# Substitutions in a nanobody against archaeal eL18

The target is the archaeal large ribosomal subunit protein eL18: MGRKVTGPQDINVRRIIRQLENTRIKVWKEVASYLKKARRKRVEANLGRINRITNDGEVIVIPGKLLGTGMIDKKITIGALSWSKGAKRKAEEAGITLLELSDIVKQNPSGANVKLVC

The starting binder is a nanobody, numbered sequentially along its chain: EVQLVESGGGLVEAGGSLRLSCVASGLTSSTPDLAWFRQVPGQEREFVSHIELSNGDTYYADSVKGRFTISRDNAKNAMYLQMNELKPDDTAVYYCAALERIRRSSGYTSFEWFWGQGTQVTVSS

Backbone model:
């Protein structure tokens, strides 16, 4: 999917921001606030960092891009704006559920037990 | 330590009303979000209503809008859910919940819901 920002803020990113804000839940409002920042300031997180801060069964949200550096040995759910090819491959090999932000907010609208990477 | 104690559940006929109460203590944030969730056995907890303590804004799931009203009493550190026009589909265990936002030095923010014990609401047809 096209997750790049082009010109003014990308129309797909704007739609995600609106979806998040419409939940009225603090977790998703905070994710939206990160996405409103300039593209160069968006969060990037590698799998090694995610591995160090998570336990099996947890839900991780990255308001930006998931990168494939490092090892991951946790069975978790990760929601992100985008991911590298290496991150996707490693996530699939580890049995990680990797979701777009629009999908993870639908599955967990209350934001229960979310770790927001920043 | 966060403690949430619900009360007010019970058996009521369809079309009736109940008022749930929740007393909260031990919250570390001065402006935590307080909410009601409900759960039917075999299903995940479902969001019902939320009040944002920093500004008093209220939010409702579509299934309860116009029938349920969330409110608070700041002096008593208490939250209420007035449930009117109850339907059999409203039958569930109702949980009071508080959302704590905790910034961690390792570069993530934890959003943790703390839960009460639950109070059973049963709506007969």
């Amino acid at each position: 999917m096209g997750r790049k920002v082009t010109g003014p803020q990308d129309i797909n990113v704007r739609r995600i921001i609106r979806q998040l804000e419409n939940t009225r839940i603090k977790v998703w409002k905070e994710v939206a606030s990160y996405l409103k920042k300039a593209r160069r300031k968006r969060v990037e997180a590698n799998l090694g960092r995610i591995n160090r801060i998570t336990n099996d069964g947890e839900v991780i949200v990255i308001p930006g891009k998931l990168l494939g550096t490092g090892m991951i040995d946790k069975k978790i759910t990760i929601g992100a704006l985008s991911w590298s090819k290496g991150a996707k491959r490693k996530a699939e090999e580890a049995g990680i559920t990797l979701l777009e932000l629009s999908d993870i907010v639908k599955q967990n609208p209350s934001g229960a037990n979310v770790k927001l990477v920043c | 330590e966060v403690q949430l104690v619900e009360s007010g559940g019970g058996l009521v006929e369809a079309g009736g009303s109940l008022r749930l109460s929740c007393v909260a203590s031990g919250l570390t944030s001065s402006t935590p979000d307080l909410a009601w969730f409900r759960q039917v056995p075999g299903q995940e907890r479902e969001f019902v209503s939320h009040i944002e303590l920093s500004n008093g804004d209220t939010y409702y799931a579509d299934s309860v809008k116009g029938r349920f009203t969330i409110s608070r009493d700041n002096a008593k550190n208490a939250m209420y859910l007035q449930m009117n026009e109850l339907k059999p589909d409203d039958t569930a265990v109702y949980y009071c919940a508080a959302l704590e936002r905790i910034r961690r030095s390792s570069g993530y923010t934890s959003f943790e819901w703390f839960w009460g014990q639950g109070t059973q609401v049963t709506v007969s047809s």

All structures here are predicted, and the binding outcomes are computed from them rather than measured.

## Y108→L

Problem: In the binder's CDR3, Y108 rests against target I53 and K115. How would you describe the impact of Y108→L on predicted binding?

Solution: Negative, most likely. The variant has no reliable modelled pose. Leucine is hydrophobic, but may not cover what the broad ring does.

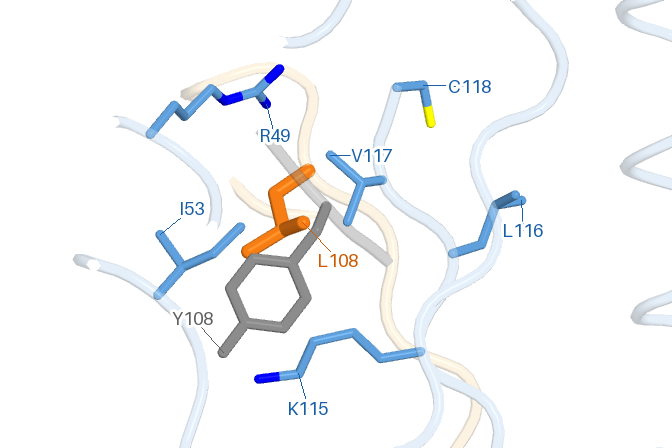
Y108→L near target I53 and K115, with the old side chain gray, the new one orange and target residues blue. Dashes in these pictures mark polar contacts in a single prediction; the discussion ignores those that don't recur across predictions.

## F111→S

Problem: CDR3 residue F111 contacts target K26, V27, E30 and L116, and pairs backbones with V114. Is F111→S expected to keep, gain or lose binding?

Solution: It is likely to lose a great deal. Its placement becomes uncertain, probably because serine cannot fill the space between the target's helix and strand.

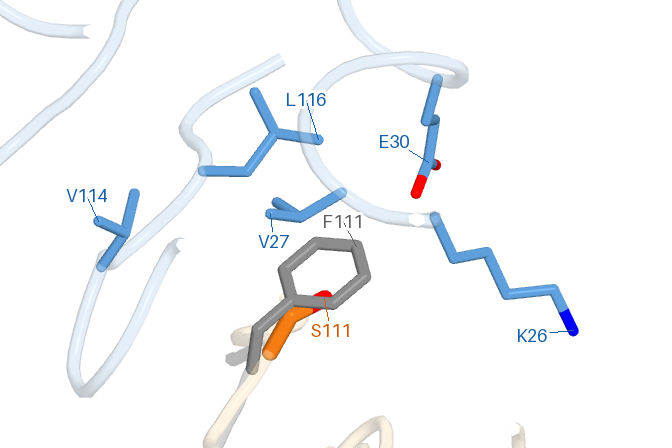
F111→S with target K26, V27, E30, V114 and L116.

## Y108→A

Problem: Binder Y108 lies against target I53 and K115. Would Y108→A be predicted to bind better or worse than the running best?

Solution: Worse, and no dependable pose emerges. With leucine also falling short, the ring itself appears to matter.

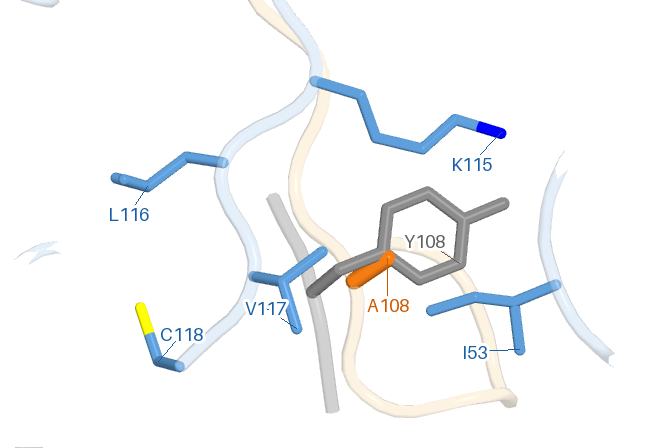
Y108→A near target I53 and K115.

## S110→D

Problem: The binder's S110, in CDR3, only grazes target V114 and K115. Suppose S110→D were present. Would predicted binding be poorer?

Solution: No, about as good as before. Aspartate forms a salt bridge with target K115, whose benefit may be offset by the cost of shedding water. The substitution is not carried forward.

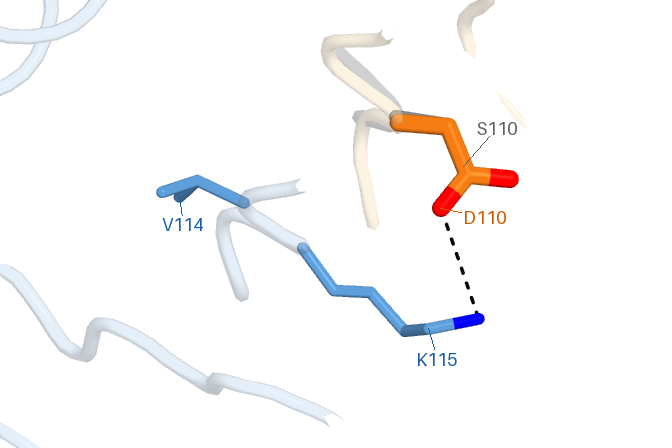
Binder S110→D with target V114 and K115.

## T109→A and S110→G

Problem: In CDR3, T109 pairs backbones with target L116, while binder S110 brushes target V114 and K115. Do T109→A and S110→G leave predicted binding better or worse?

Solution: Worse. The variant cannot be placed with confidence. Alanine and glycine favor an extended strand less than threonine does and may loosen the pairing, though their effects cannot be separated.

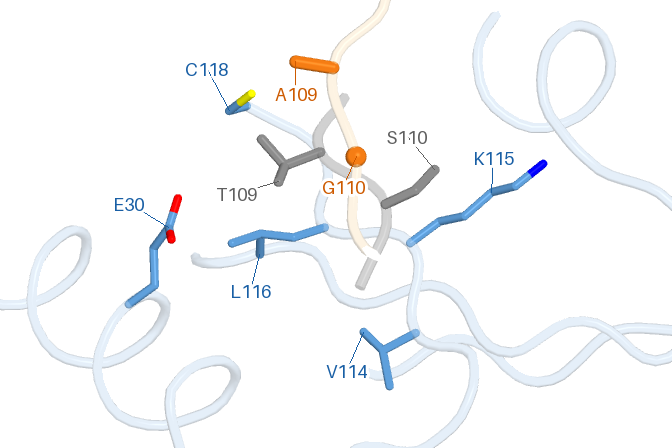
T109→A and S110→G laid onto the earlier design's pose, near target V114, K115 and L116.

## Y59→E and W113→I

Problem: Y59 in CDR2 leans on target R24. W113 in CDR3 touches target A112 and hydrogen-bonds to the backbone of target S110. Quick check on Y59→E with W113→I: predicted gain, loss, or wash?

Solution: Loss, with no trustworthy pose. Both aromatic rings disappear, and isoleucine's side chain cannot donate a hydrogen bond. Either substitution could be responsible.

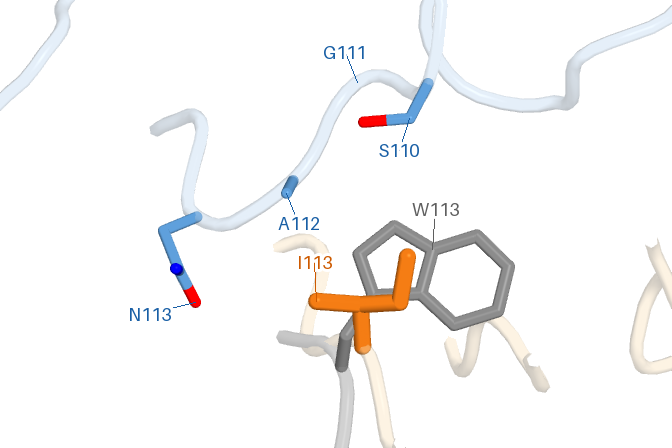
W113→I beside target S110, G111, A112 and N113.

## R101→F

Problem: CDR3 residue R101 forms a salt bridge with target E30. What impact is R101→F expected to have on binding?

Solution: Negative, most likely. The modelled arrangement becomes unreliable, plausibly because a nonpolar ring leaves the target's glutamate without its charged partner.

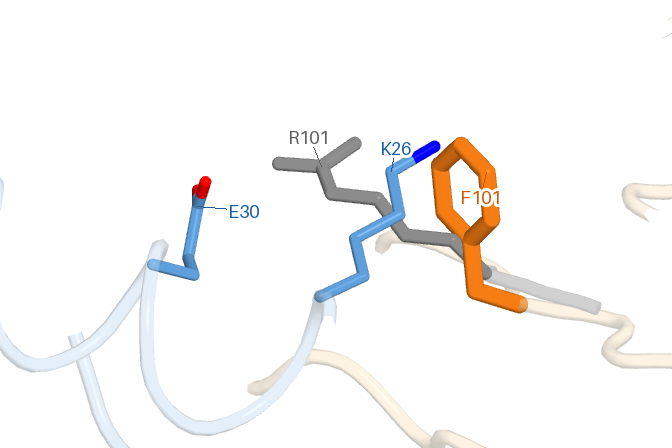
R101→F with target K26 and E30.

## Y59→K and G107→A

Problem: Binder Y59 contacts target R24. In CDR3, the backbone of G107 hydrogen-bonds to target R49 and the backbone of C118. Is the Y59→K, G107→A variant expected to keep, gain or lose binding?

Solution: Likely to keep it. A107 retains both bonds, while K59 still touches R24 and bonds to target N22's backbone. Binder D57 gains a salt bridge with R24, but binder D33 loses one with target K26, and F111 leaves target E30. These changes may cancel, and neither substitution is kept.

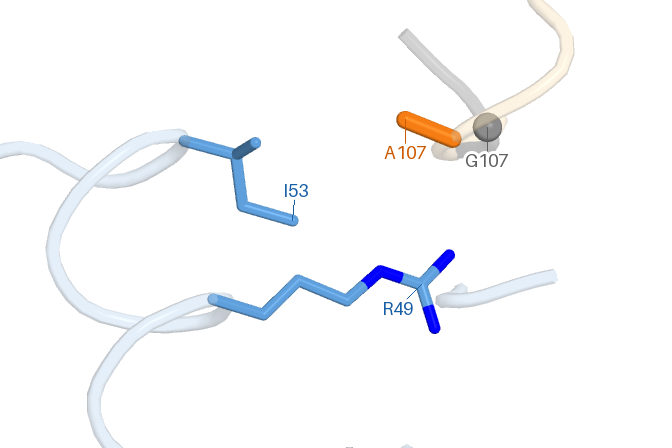
G107→A with target R49 and I53.

## Y108→D and S110→K

Problem: Binder Y108 sits against target I53 and K115, and binder S110 skims target V114 and K115. Would Y108→D with S110→K be predicted to bind better or worse than the running best?

Solution: Much worse, and no convincing pose is found. A charge replaces the ring beside hydrophobic I53, and the new lysine may repel K115. Their separate costs are unknown.

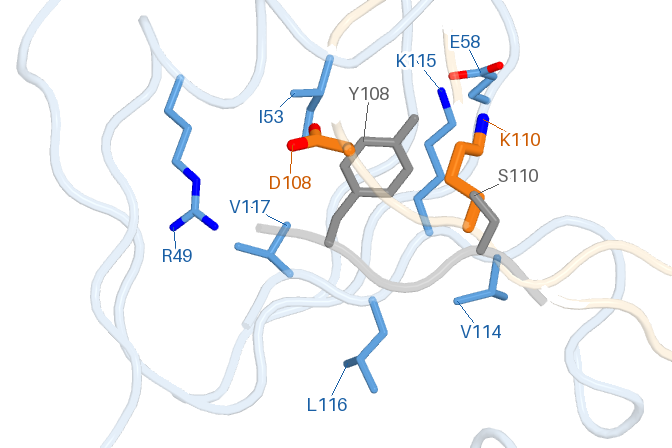
Y108→D and S110→K laid onto the earlier design's pose, near target I53, V114 and K115.

## T109→I and E112→S

Problem: Binder T109 pairs backbones with target L116, whereas E112, also in CDR3, has no steady contact. Suppose T109→I and E112→S were present. Would predicted binding be poorer?

Solution: No, far better, and this variant becomes the running best. I109 keeps the backbone bond and nestles against target L116 and C118, while S112 just brushes target N113. The gain comes despite the loss of binder D33's salt bridge and F111's contact with target K26. Isoleucine's hydrophobic, strand-favoring side chain is a plausible cause, but E112→S may contribute.

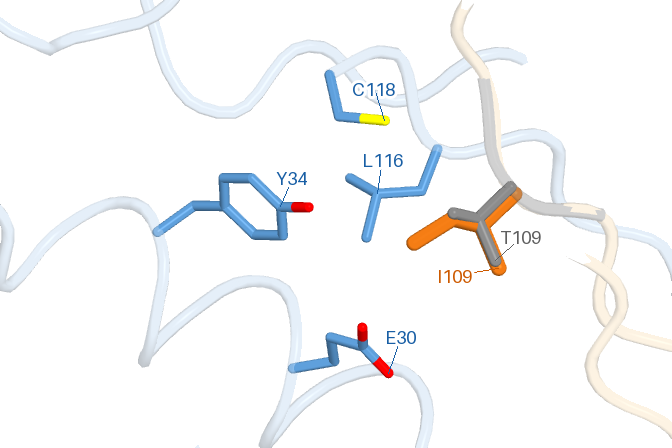
T109→I with target E30, Y34, L116 and C118.

## W113→S

Problem: Binder W113 now lies against target S110 and A112 and hydrogen-bonds to that serine's backbone. Does W113→S leave predicted binding better or worse?

Solution: Far worse. Serine keeps only the A112 contact. Binder H50 also loses its bond to target R24's backbone, although D33 regains its salt bridge with target K26. Tryptophan's reach and ring NH probably secure this target loop, which fits the earlier loss involving W113→I.

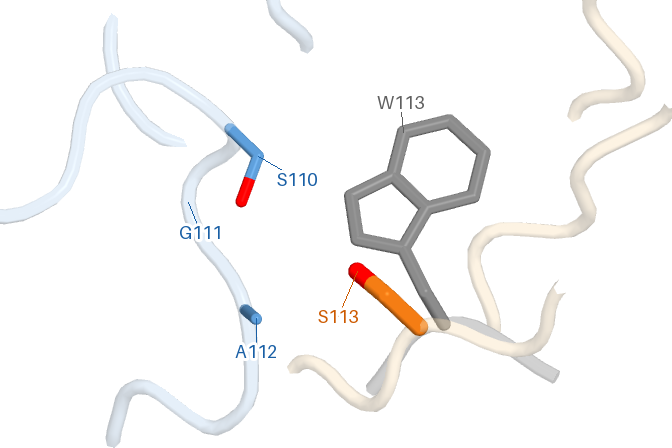
W113→S with target S110, G111 and A112.

## I109→H

Problem: Binder I109 contacts target L116 and C118 and pairs backbones with L116. Is I109→H a predicted gain, loss, or wash?

Solution: A large loss. Histidine keeps the backbone bond and the C118 contact and adds a hydrogen bond to target E30, but no longer nestles against L116. Hydrophobic fit seems worth more here than an extra polar bond.

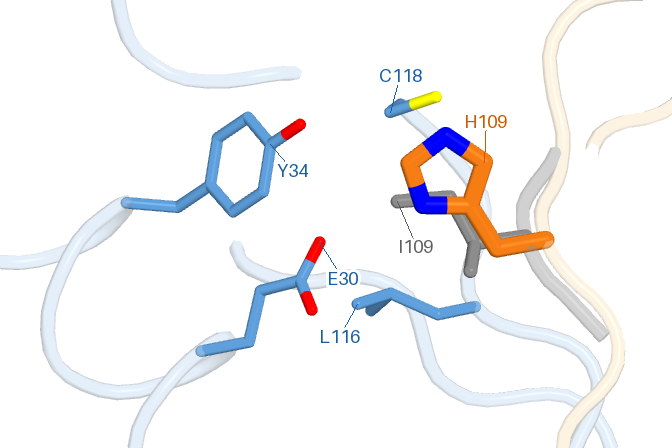
I109→H with target E30, Y34, L116 and C118.

## Y108→W and F111→L

Problem: Binder Y108 contacts target I53 and K115. F111 now touches target V27, E30 and L116 and pairs backbones with N113 and V114. How would you describe the expected impact of Y108→W with F111→L?

Solution: Strongly negative, most likely. The pose shifts, putting W108 against target A45, R49 and V117. L111 still touches E30 and L116, but its backbone now pairs with L116, and I109's bonds to target C118. Binder G107 and H50 lose their hydrogen bonds, and R104 approaches the like-charged target K115. The strand pairing appears to have slipped, and either substitution could be the cause.

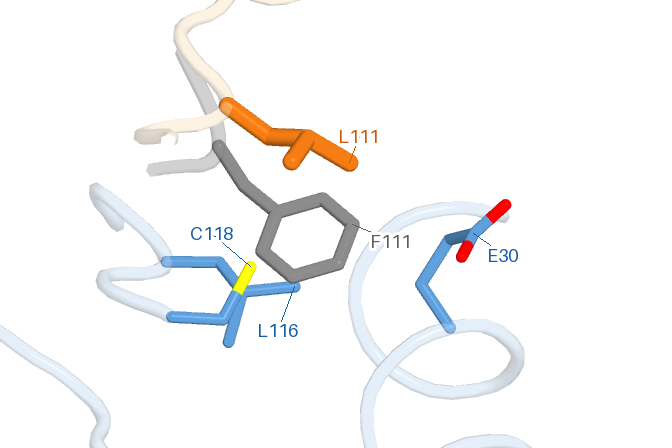
F111→L with target E30, L116 and C118, the old binder laid onto the new pose.

## G107→R

Problem: The backbone of binder G107 bonds to target R49 and C118. Is G107→R expected to keep, gain or lose binding?

Solution: Likely to lose binding. Both bonds survive and arginine lies along R49, but its charge comes close to target R49 and R52. Since alanine was tolerated in a paired variant, repulsion is a likelier explanation than a strict need for glycine.

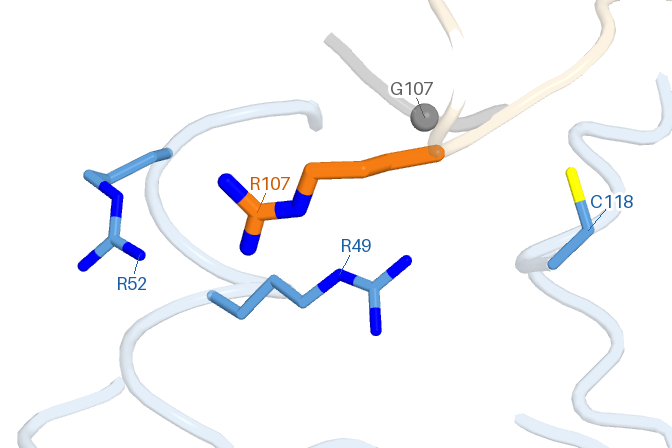
G107→R with target R49, R52 and C118.

## L99→F

Problem: L99 in CDR3 rests on target K26. Would L99→F be predicted to bind better or worse than the running best?

Solution: Worse. Phenylalanine touches both K26 and target V27, yet binder H50 loses its bond to target R24's backbone. The larger ring may nudge the surrounding interface out of position.

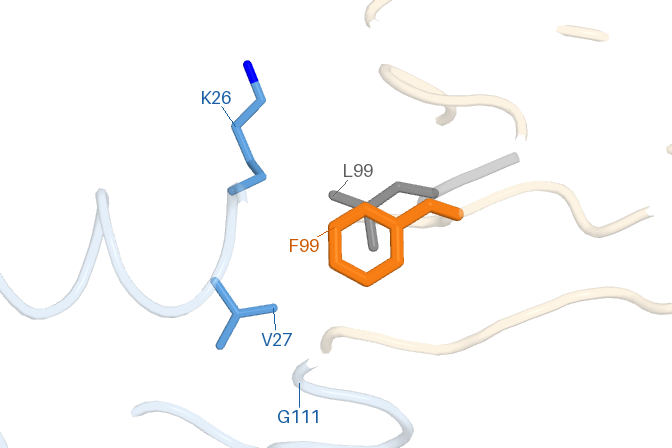
L99→F with target K26, V27 and G111.

## F111→S with I109 and S112 in place

Problem: In the running best, F111 contacts target V27, E30 and L116 and pairs backbones with N113 and V114. Would F111→S make this a poorer binder in the prediction?

Solution: Yes, a far poorer one, again without a credible pose. The improved neighboring sequence apparently cannot make up for the missing ring.

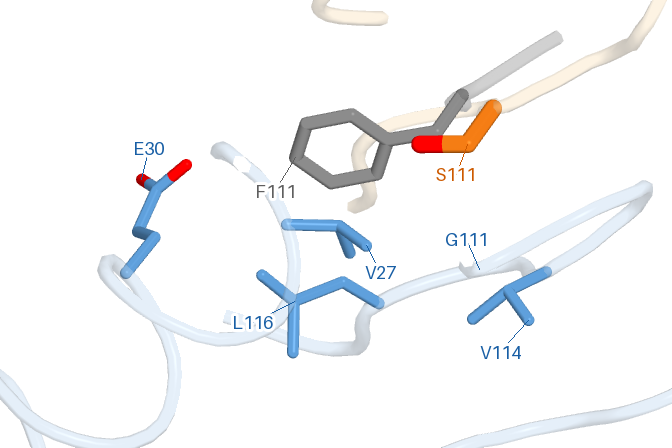
F111→S with target V27, E30, V114 and L116.

## D33→E

Problem: D33 in CDR1 now makes only glancing contact with target K26. Tell me whether D33→E leaves predicted binding better or worse than the running best.

Solution: Better, and the substitution is kept. Glutamate settles against K26, probably helped by its extra methylene. The charges are complementary, although no steady salt bridge is modelled.

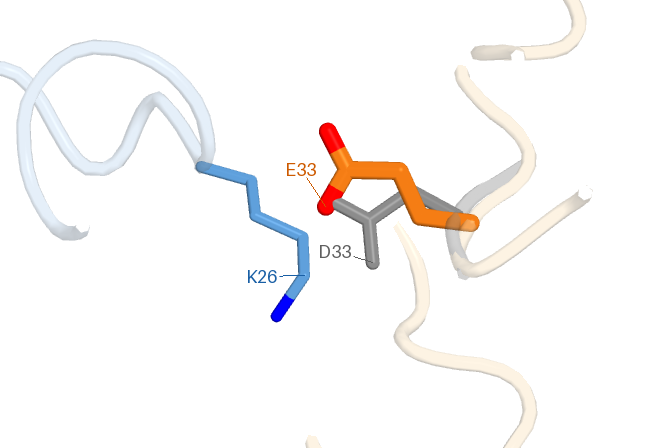
D33→E with target K26.

## The final design and what the target favors

The best design overall carries D33→E, T109→I and E112→S: EVQLVESGGGLVEAGGSLRLSCVASGLTSSTPELAWFRQVPGQEREFVSHIELSNGDTYYADSVKGRFTISRDNAKNAMYLQMNELKPDDTAVYYCAALERIRRSSGYISFSWFWGQGTQVTVSS

It is predicted to bind far better than the starting nanobody, and its modelled interface is moderately confident.

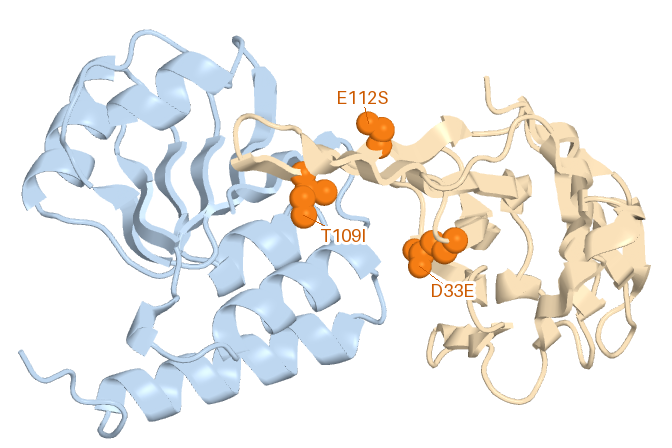
The final complex, with the target pale blue, the binder pale orange and side chains that differ from the start as orange spheres.

The predictions favor a CDR3 that pairs its backbone, through positions 107, 109 and 111, with the target's terminal stretch from N113 to C118. Along it, they favor tyrosine at binder position 108 against target I53 and K115, a branched hydrophobic residue at 109 against L116 and C118, and phenylalanine at 111 against V27, E30 and L116. Tryptophan at 113 suits the target's S110–A112 loop.

Around this core, the preferred binder has arginine at 101 opposite target E30, with leucine at 99 and glutamate at 33 against target K26. Binder positions 59 and 110 appear to allow some variation.

The predictions argue against shrinking the aromatic residues at binder positions 108, 111 and 113, putting histidine at 109 or a bulky ring at 99, and bringing positive charge near target R49 and R52. An added salt bridge or hydrogen bond does not by itself ensure better predicted binding.